Interviewer: The target is an alpha/beta hydrolase family protein from Lentzea waywayandensis.

Target sequence: MEFPGDRIEWGLMQDASQATMKKAIDARVADMRFVLDKRPSLHKDADTTRVGVAGHSYGGYTAAETMANDRRFDAGINIDGAMEHTGEDGPYAPGRAVTQGLDRPFLLFGGDLGERELSHVDTSLTRTWADFWPNQRGWKRDVHLDDGAHLGFSDMQWSVPQIAAVPRERRESLIGTIDPADALRAQHDYVAAFFDLHLKHRGTRLFERARHEGIRLVP

Starting minibinder: GDDSSVFEAFVVDDDDDDDGAFFAIVLSETGDFFDVVVLVFSGDSRSTSDAVRLWLRINRLASLGLSAEELFRLVEELVDEFRRRRS

Modelled complex:
């Protein structure tokens, strides 16, 4: 099947049992905490340093859950990741960040899959961003990269081996027409501006008006 | 069992005298997928853009379908290149 597989593009839909997905996210949170635990042994003055965390796909869920379970992480970004460990054999299983919200800054940065978008106002790909939004107590923004750049945006290389066999019109609908350099520039600028703002107190207008090609701020 | 995650962290860091610690790139593998997380530290104002640039390069490599060994080796090379620019 060429694109079975709508569920596989989200990283949480990988044929894994819910128990396996839960074990995976718990292990990743523990890994983040372990890395931060080791920083004091590398730095004498680590307790005065603010810590940001960012991830893409399941790594975005990792960023949110790490913040929810460890207050030493001060600000975070989720690029295009559903915030759940829902397995194919179980009920909706959102993360702690979703059910409790965070009390520190968090950025949602989503793209599209065909005509479906990942944003806090659209539940077609996952409920978790919409469920998260009203619970988030800290600074929050939802920045969206328009079009089907999702396939080039995520680690979907292993799930699109037959992309050349897909009719051109359908390929353009799924991949989009945005220049990859514009998409990369937007990702870089928004991620850097977020951390500059919240870790280093450097102001920015990027979260007030969208000026990058393909970027829309979702109110 | 031993279907557990493979975890590797690349800390770009100096000793306490240099004030240079900036970020860590953390790669995790579970089954057939990778994710790449960056930790950014506020102790040095020069590191945010560079850390993000490196993370985005690595995130793109993680989407290429490489084996864990191939990916970890390439990431180590990129991090070593970044470290050399600091000397």
């Amino acid at each position: 099947m060429e694109f079975p597989g709508d569920r596989i593009e989200w990283g949480l839909m990988q044929d894994a049992s819910q128990a396996t997905m839960k074990k995976a996210i718990d292990a990743r949170v523990a890994d983040m905490r372990f890395v931060l635990d080791k920083r004091p042994s590398l730095h004498k003055d680590a307790d005065t340093t603010r810590v940001g965390v960012a991830g893409h796909s399941y790594g975005g869920y990792t960023a949110a859950e790490t913040m929810a379970n460890d207050r030493r992480f001060d600000a975070g970004i989720n690029i295009d990741g559903a915030m759940e460990h829902t397995g194919e054999d179980g009920p909706y299983a959102p993360g702690r960040a979703v059910t409790q919200g965070l009390d520190r800054p968090f950025l949602l940065f989503g793209g599209d899959l065909g005509e479906r978008e990942l944003s806090h106002v659209d539940t077609s790909l996952t409920r978790t961003w919409a469920d998260f939004w009203p619970n988030q107590r800290g600074w929050k923004r939802d920045v969206h990269l328009d079009d089907g750049a999702h396939l080039g945006f995520s680690d979907m290389q292993w799930s699109v081996p037959q992309i050349a066999a897909v009719p051109r019109e359908r390929r353009e609908s799924l991949i989009g027409t945005i220049d990859p350099a514009d998409a990369l520039r937007a990702q870089h600028d928004y991620v850097a501006a977020f951390f500059d703002l919240h870790l280093k107190h450097r102001g920015t207008r990027l979260f007030e008006r969208a000026r990058h090609e393909g970027i829309r701020l979702v109110p | 069992g031993d279907d557990s995650s493979v975890f590797e962290a690349f800390v770009v860091d100096d000793d306490d005298d240099d004030d240079g610690a900036f970020f860590a790139i953390v790669l995790s593998e579970t089954g057939d997928f990778f994710d790449v997380v960056v930790l950014v530290f506020s102790g040095d104002s020069r590191s945010t853009s560079d850390a993000v640039r490196l993370w985005l390069r690595i995130n793109r490599l993680a989407s290429l379908g490489l084996s864990a060994e191939e990916l970890f080796r390439l990431v180590e090379e990129l991090v070593d290149e970044f470290r050399r620019r600091r000397s």

Designer: All structures and outcomes here are computed, not measured.

Interviewer: True or false: with Asp3→Tyr and Leu39→Trp, the binder holds less tightly than the starting design.

Designer: True, predicted binding is weaker. On the binder's third strand, Leu39 rests against the target's Val35, Val53 and Phe73. Tryptophan trades Val53 for Met32 and Leu36, and may be too bulky here. Loop residue 3 also loses a faint touch on the target's Lys23.

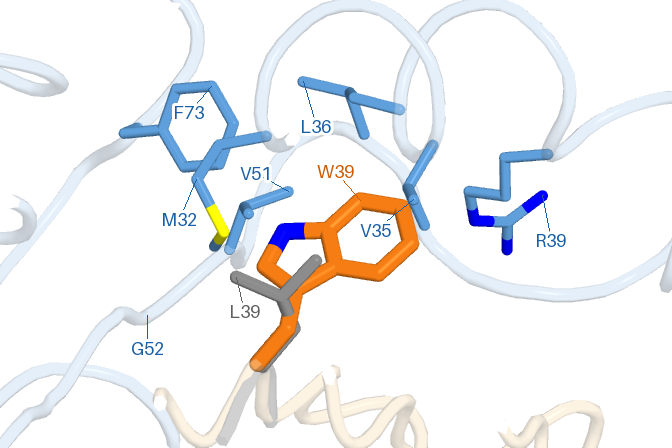
Leu39→Trp near the target's Met32, Val35 and Phe73, with the old side chain gray, the new orange and target residues blue. Here and below, any dashes link polar atoms that lie close in one sampled model; some don't hold up in repeat predictions, and the text doesn't count them.

Interviewer: Would Ala24→Val with Asn59→Asp hurt the grip?

Designer: Yes, it is expected to weaken. Strand residue 24 stays peripheral, while helix residue 59 goes from grazing the target's His56 to hydrogen bonding with it. Packing on the target's Ala54, Arg39 and Ala192 disappears elsewhere, perhaps outweighing that gain.

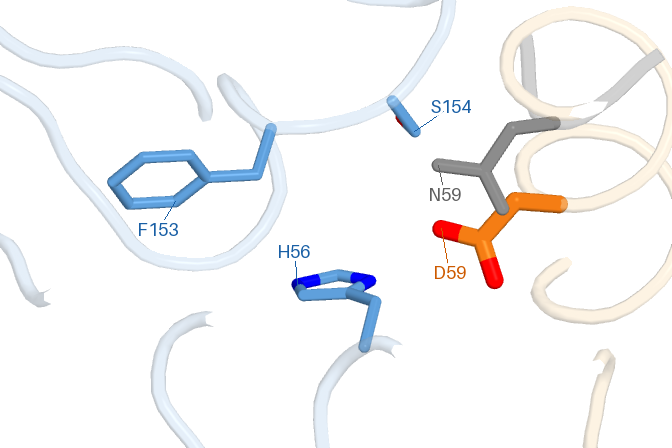
Asn59→Asp beside the target's His56, Phe153 and Ser154.

Interviewer: Does Phe34→Glu with Leu39→Gln bind more tightly or more loosely?

Designer: Far more loosely, by prediction, and no reliable binding arrangement emerges. Phe34 has no stable target contact to lose, but Leu39 occupies a hydrophobic patch, where a polar amide is probably costly. Glutamate might also unsettle the binder's fold.

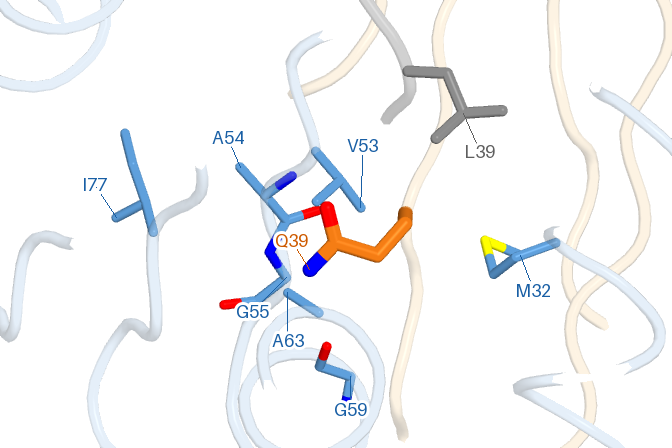
Leu39→Gln, overlaid on the earlier design's pose, near the target's Met32 and Val53.

Interviewer: How do Phe33→Tyr and Arg53→Tyr affect recognition?

Designer: Modelled recognition suffers. Strand residue 33 moves from brushing the target's Arg28 to lying against Met13, while helix residue 53 still only skims the target's His188. Lost packing elsewhere, on the target's Arg28 and Ala54, may contribute.

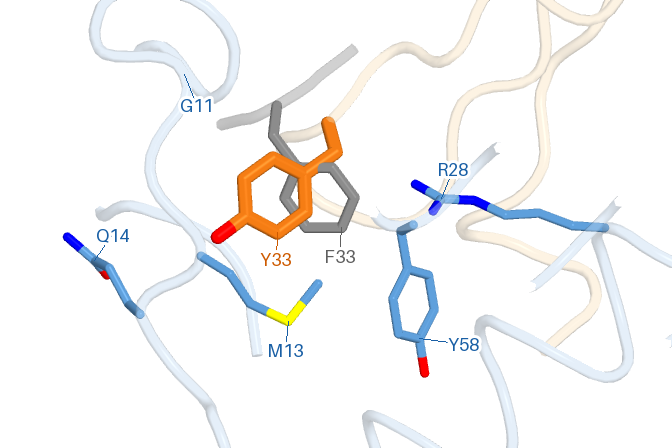
Phe33→Tyr near the target's Met13 and Arg28.

Interviewer: True or false: Val40→Gln with Ser45→Trp loosens binding.

Designer: True, and the predicted loss is large. Gln40 keeps the backbone hydrogen bond to the target's Gly52 but puts a polar group against Phe195 and Leu199. On the binder's helix, Trp45 gives up serine's hydrogen bond to the target's Arg202 and leans on Ala192 and Phe195. The binder shifts, and either change could be responsible.

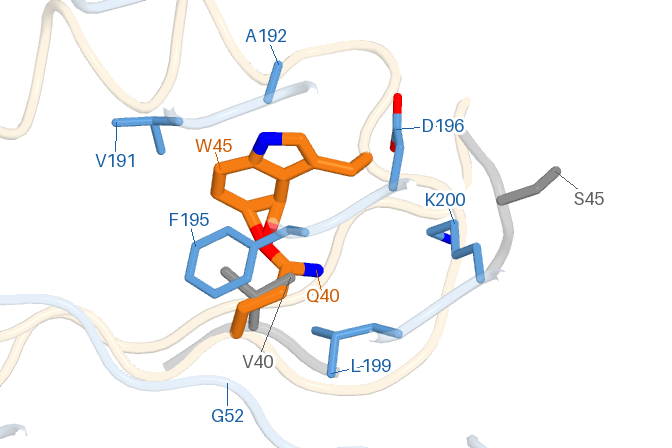
Val40→Gln and Ser45→Trp around the target's Gly52, Phe195 and Leu199.

Interviewer: Would Phe7→His with Val26→Ile weaken the hold?

Designer: No, it should hold steady. On the first strand, histidine keeps phenylalanine's contact with the target's Asp31 but loses Phe34 and Val35, suggesting that packing is dispensable. Residue 26 meets the target's Met32 either way. The starting design remains the current lead.

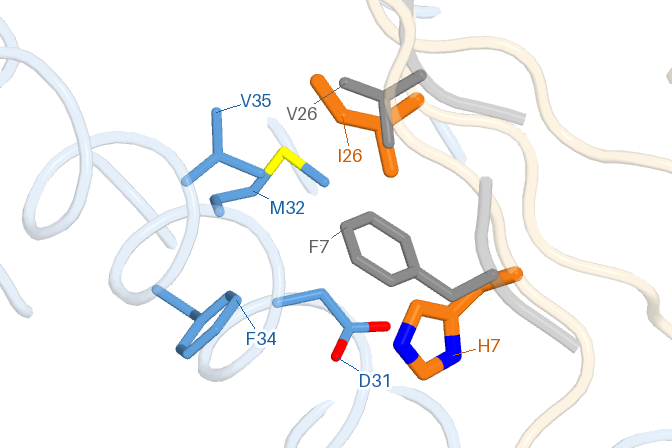
Phe7→His and Val26→Ile near the target's Asp31, Met32 and Phe34.

Interviewer: Is binding tighter or looser with Phe34→Met and Asp35→Gln?

Designer: Looser, in the prediction. The binder's Asp35 forms a salt bridge with the target's Arg28 and nestles against Tyr58 and Gly59. Neutral glutamine keeps none of this. Residue 34 makes no lasting contact before or after, so the lost charge pair is the likelier cause.

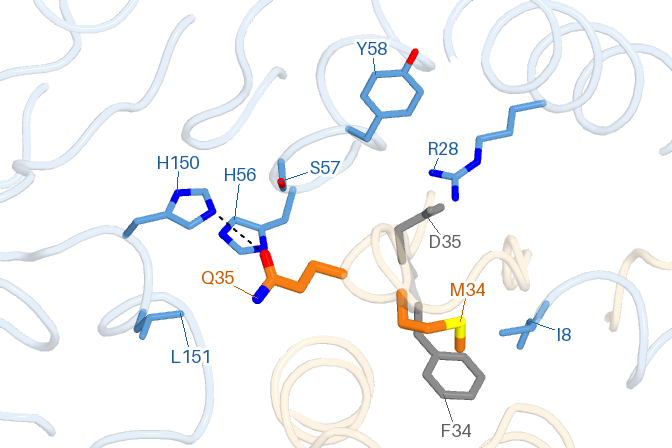
Asp35→Gln and Phe34→Met near the target's Arg28 and Tyr58.

Interviewer: What do Val38→Leu and Trp55→Phe do to recognition?

Designer: Predicted recognition improves, and this becomes the current lead. Strand residue 38 keeps its backbone hydrogen bond to the target's Ala54 but stops packing against it. Helix residue 55 retains the target's Gly55 and Ile79 while releasing Ala54 and Val191. These losses don't explain the gain, though a smaller ring beside a longer aliphatic chain may fit better.

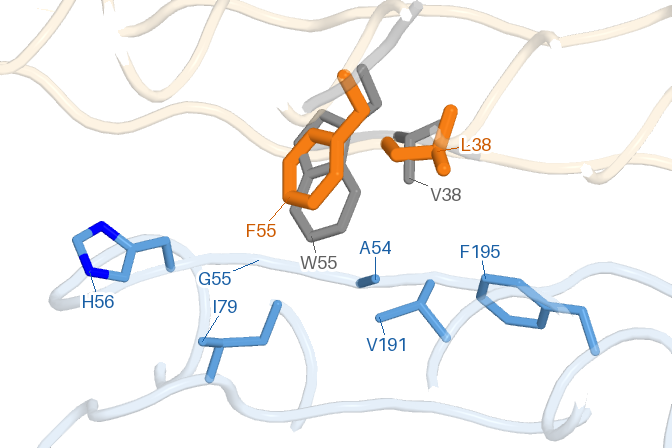
Trp55→Phe and Val38→Leu near the target's Ala54, Gly55 and Ile79.

Interviewer: True or false: adding Val37→Asn and Thr48→Ile makes the current lead bind less tightly.

Designer: False; it is predicted to bind more tightly, so both carry forward. Asn37 preserves valine's packing on the target's Met32, Gly59 and Thr62, and its amide adds hydrogen bonds to the backbone of Ala54 and Gly59. On the binder's helix, Ile48 keeps the target's Phe195 and adds Lys200, whose long side chain suits a nonpolar neighbour. Either or both may help.

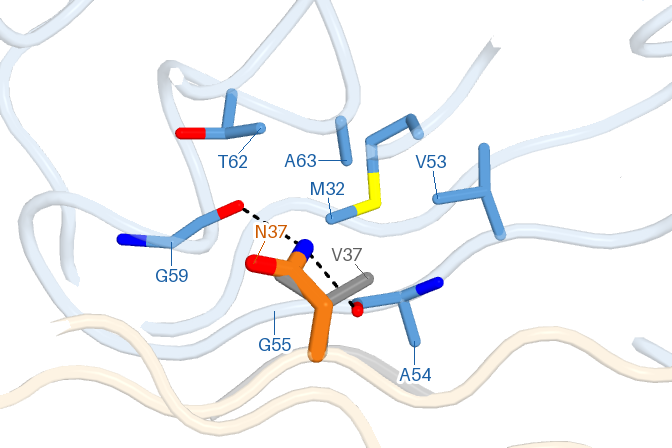
Val37→Asn among the target's Met32, Ala54, Gly59 and Thr62.

Interviewer: Would Thr30→Asn with Leu39→Ile hurt the new lead's grip?

Designer: No, modelled binding stays level. Strand residue 30 leaves the target's Ala24 and Arg28 to hydrogen bond with the backbone of Gly11 and Met13. Ile39 loses the target's Val53 but keeps Met32, Val35 and Phe73, so a similarly sized aliphatic seems acceptable.

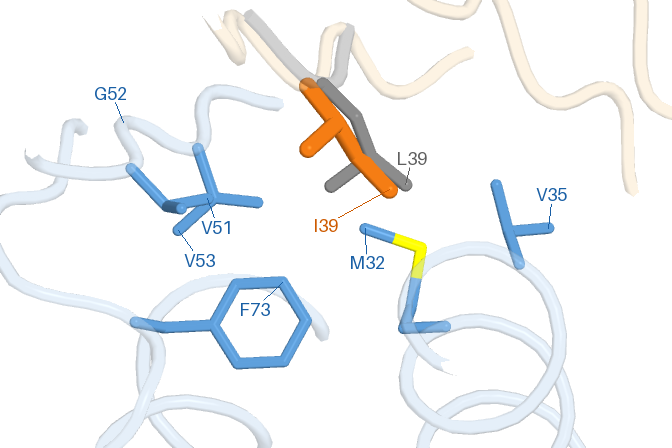
Leu39→Ile near the target's Met32, Val35, Val53 and Phe73.

Interviewer: And Leu39→Ile with Arg53→Asp: tighter or looser?

Designer: Neither; it should bind about as well. Ile39 behaves as before. In the current lead, Arg53 hydrogen bonds to the target's His188, which aspartate only grazes, so that bond appears optional.

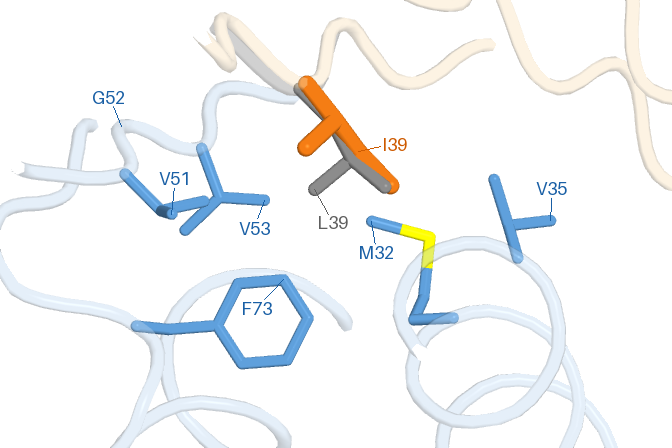
Leu39→Ile beside the target's Val35, Val53 and Phe73.

Interviewer: How does recognition respond to Phe7→Ser and Phe22→Arg?

Designer: It looks essentially the same in the model. Ser7 replaces packing on the target's Asp31 and Phe34 with a hydrogen bond to Asp31. Strand residue 22 loses the target's Arg39 and His43. Neither ring seems essential, though new contacts elsewhere may compensate.

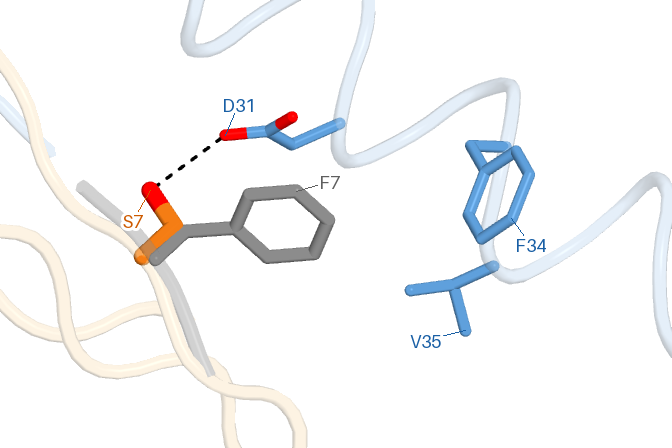
Phe7→Ser near the target's Asp31 and Phe34.

Interviewer: True or false: Thr30→Asn with Ser63→Arg binds less tightly than the current lead.

Designer: False; computed binding is roughly equal. Asn30 again swaps partners for the target's Gly11 and Met13. On the binder's helix, Ser63 only brushes the target's Ser154, whereas arginine reaches His56 and the backbone of Glu9. Lost packing on the target's Gly55 and Gly59 may offset this.

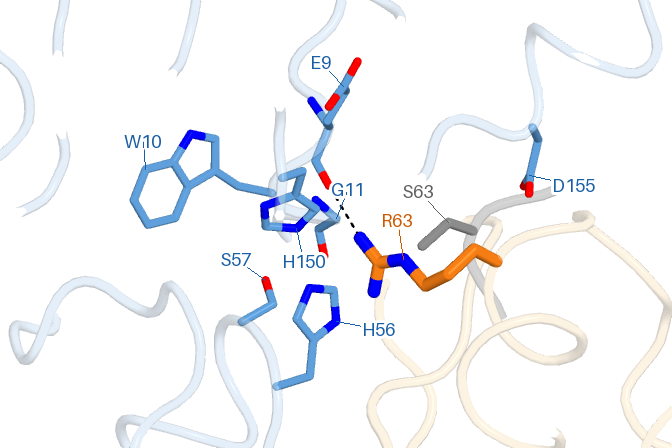
Ser63→Arg near the target's Glu9 and His56.

Interviewer: Would Arg57→Ala with Asn59→Asp hurt binding?

Designer: No, it is expected to hold. Helix residue 57 is marginal in both forms, and Asp59 hydrogen bonds to the target's His56, as Asn59 does in the current lead. The earlier setback with Asp59 may therefore reflect Ala24→Val or the different background.

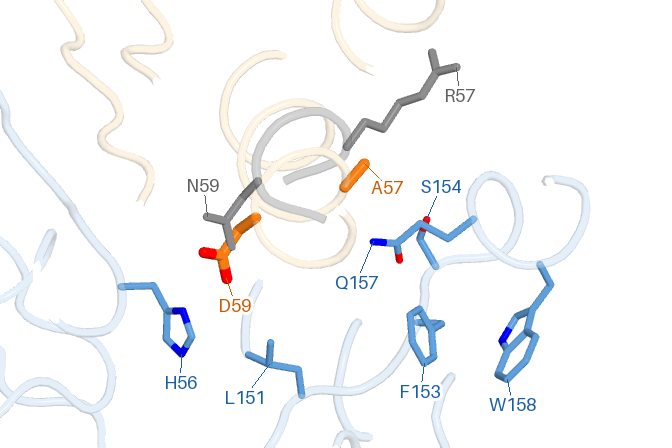
Asn59→Asp and Arg57→Ala near the target's His56 and Gln157.

Interviewer: Does Leu39→Phe with Gly43→Trp bind more tightly or more loosely?

Designer: More loosely, the prediction says. Phe39 keeps the same partners as the tolerated isoleucine, so its contacts don't explain the drop, but ring bulk might. Loop residue 43 retains its backbone hydrogen bond to the target's Lys200, while the binder's helix loses bonds to the target's Asp196 and His188. Replacing flexible glycine could also cause strain.

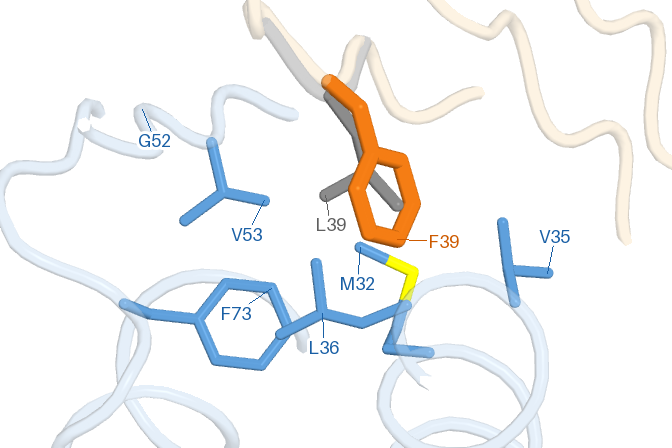
Leu39→Phe near the target's Met32, Val35 and Phe73.

Interviewer: Which design comes out best?

Designer: The one carrying Val37→Asn, Val38→Leu, Thr48→Ile and Trp55→Phe. Its predicted binding is far better than the start's, with a confidently modelled interface.

Final sequence: GDDSSVFEAFVVDDDDDDDGAFFAIVLSETGDFFDVNLLVFSGDSRSISDAVRLFLRINRLASLGLSAEELFRLVEELVDEFRRRRS

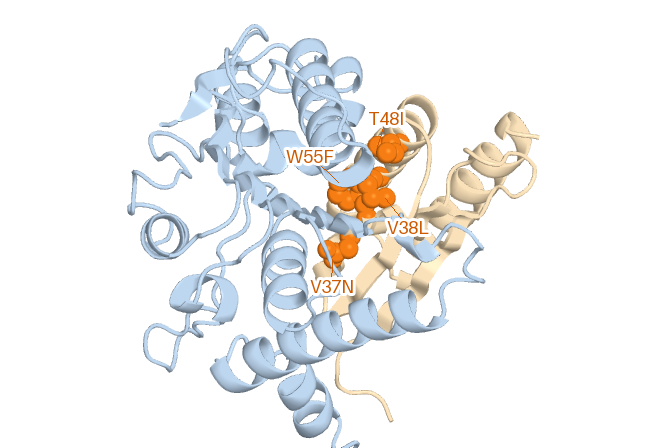
The final complex, with the target pale blue, the binder pale orange and the changed side chains as orange spheres.

Interviewer: What does this target want from a binder?

Designer: The predictions favor a strand pairing with the target's Gly52 and Ala54 through binder residues 40 and 38, with leucine at 38. Along it, they favor aspartate at 35 for the target's Arg28, asparagine at 37 for backbone hydrogen bonds, leucine or isoleucine at 39, and valine at 40 against the target's Phe195 and Leu199. On the binder's helix, they favor isoleucine at 48 against the target's Phe195 and phenylalanine at 55 against Ile79. Binder positions 7, 22 and 30 look flexible.

Changes came in pairs, so individual effects remain inferences. With that caution, the predictions argue against losing the charge at 35, aromatic rings at 39, glutamine at 39 or 40, and tryptophan at 43 or 45.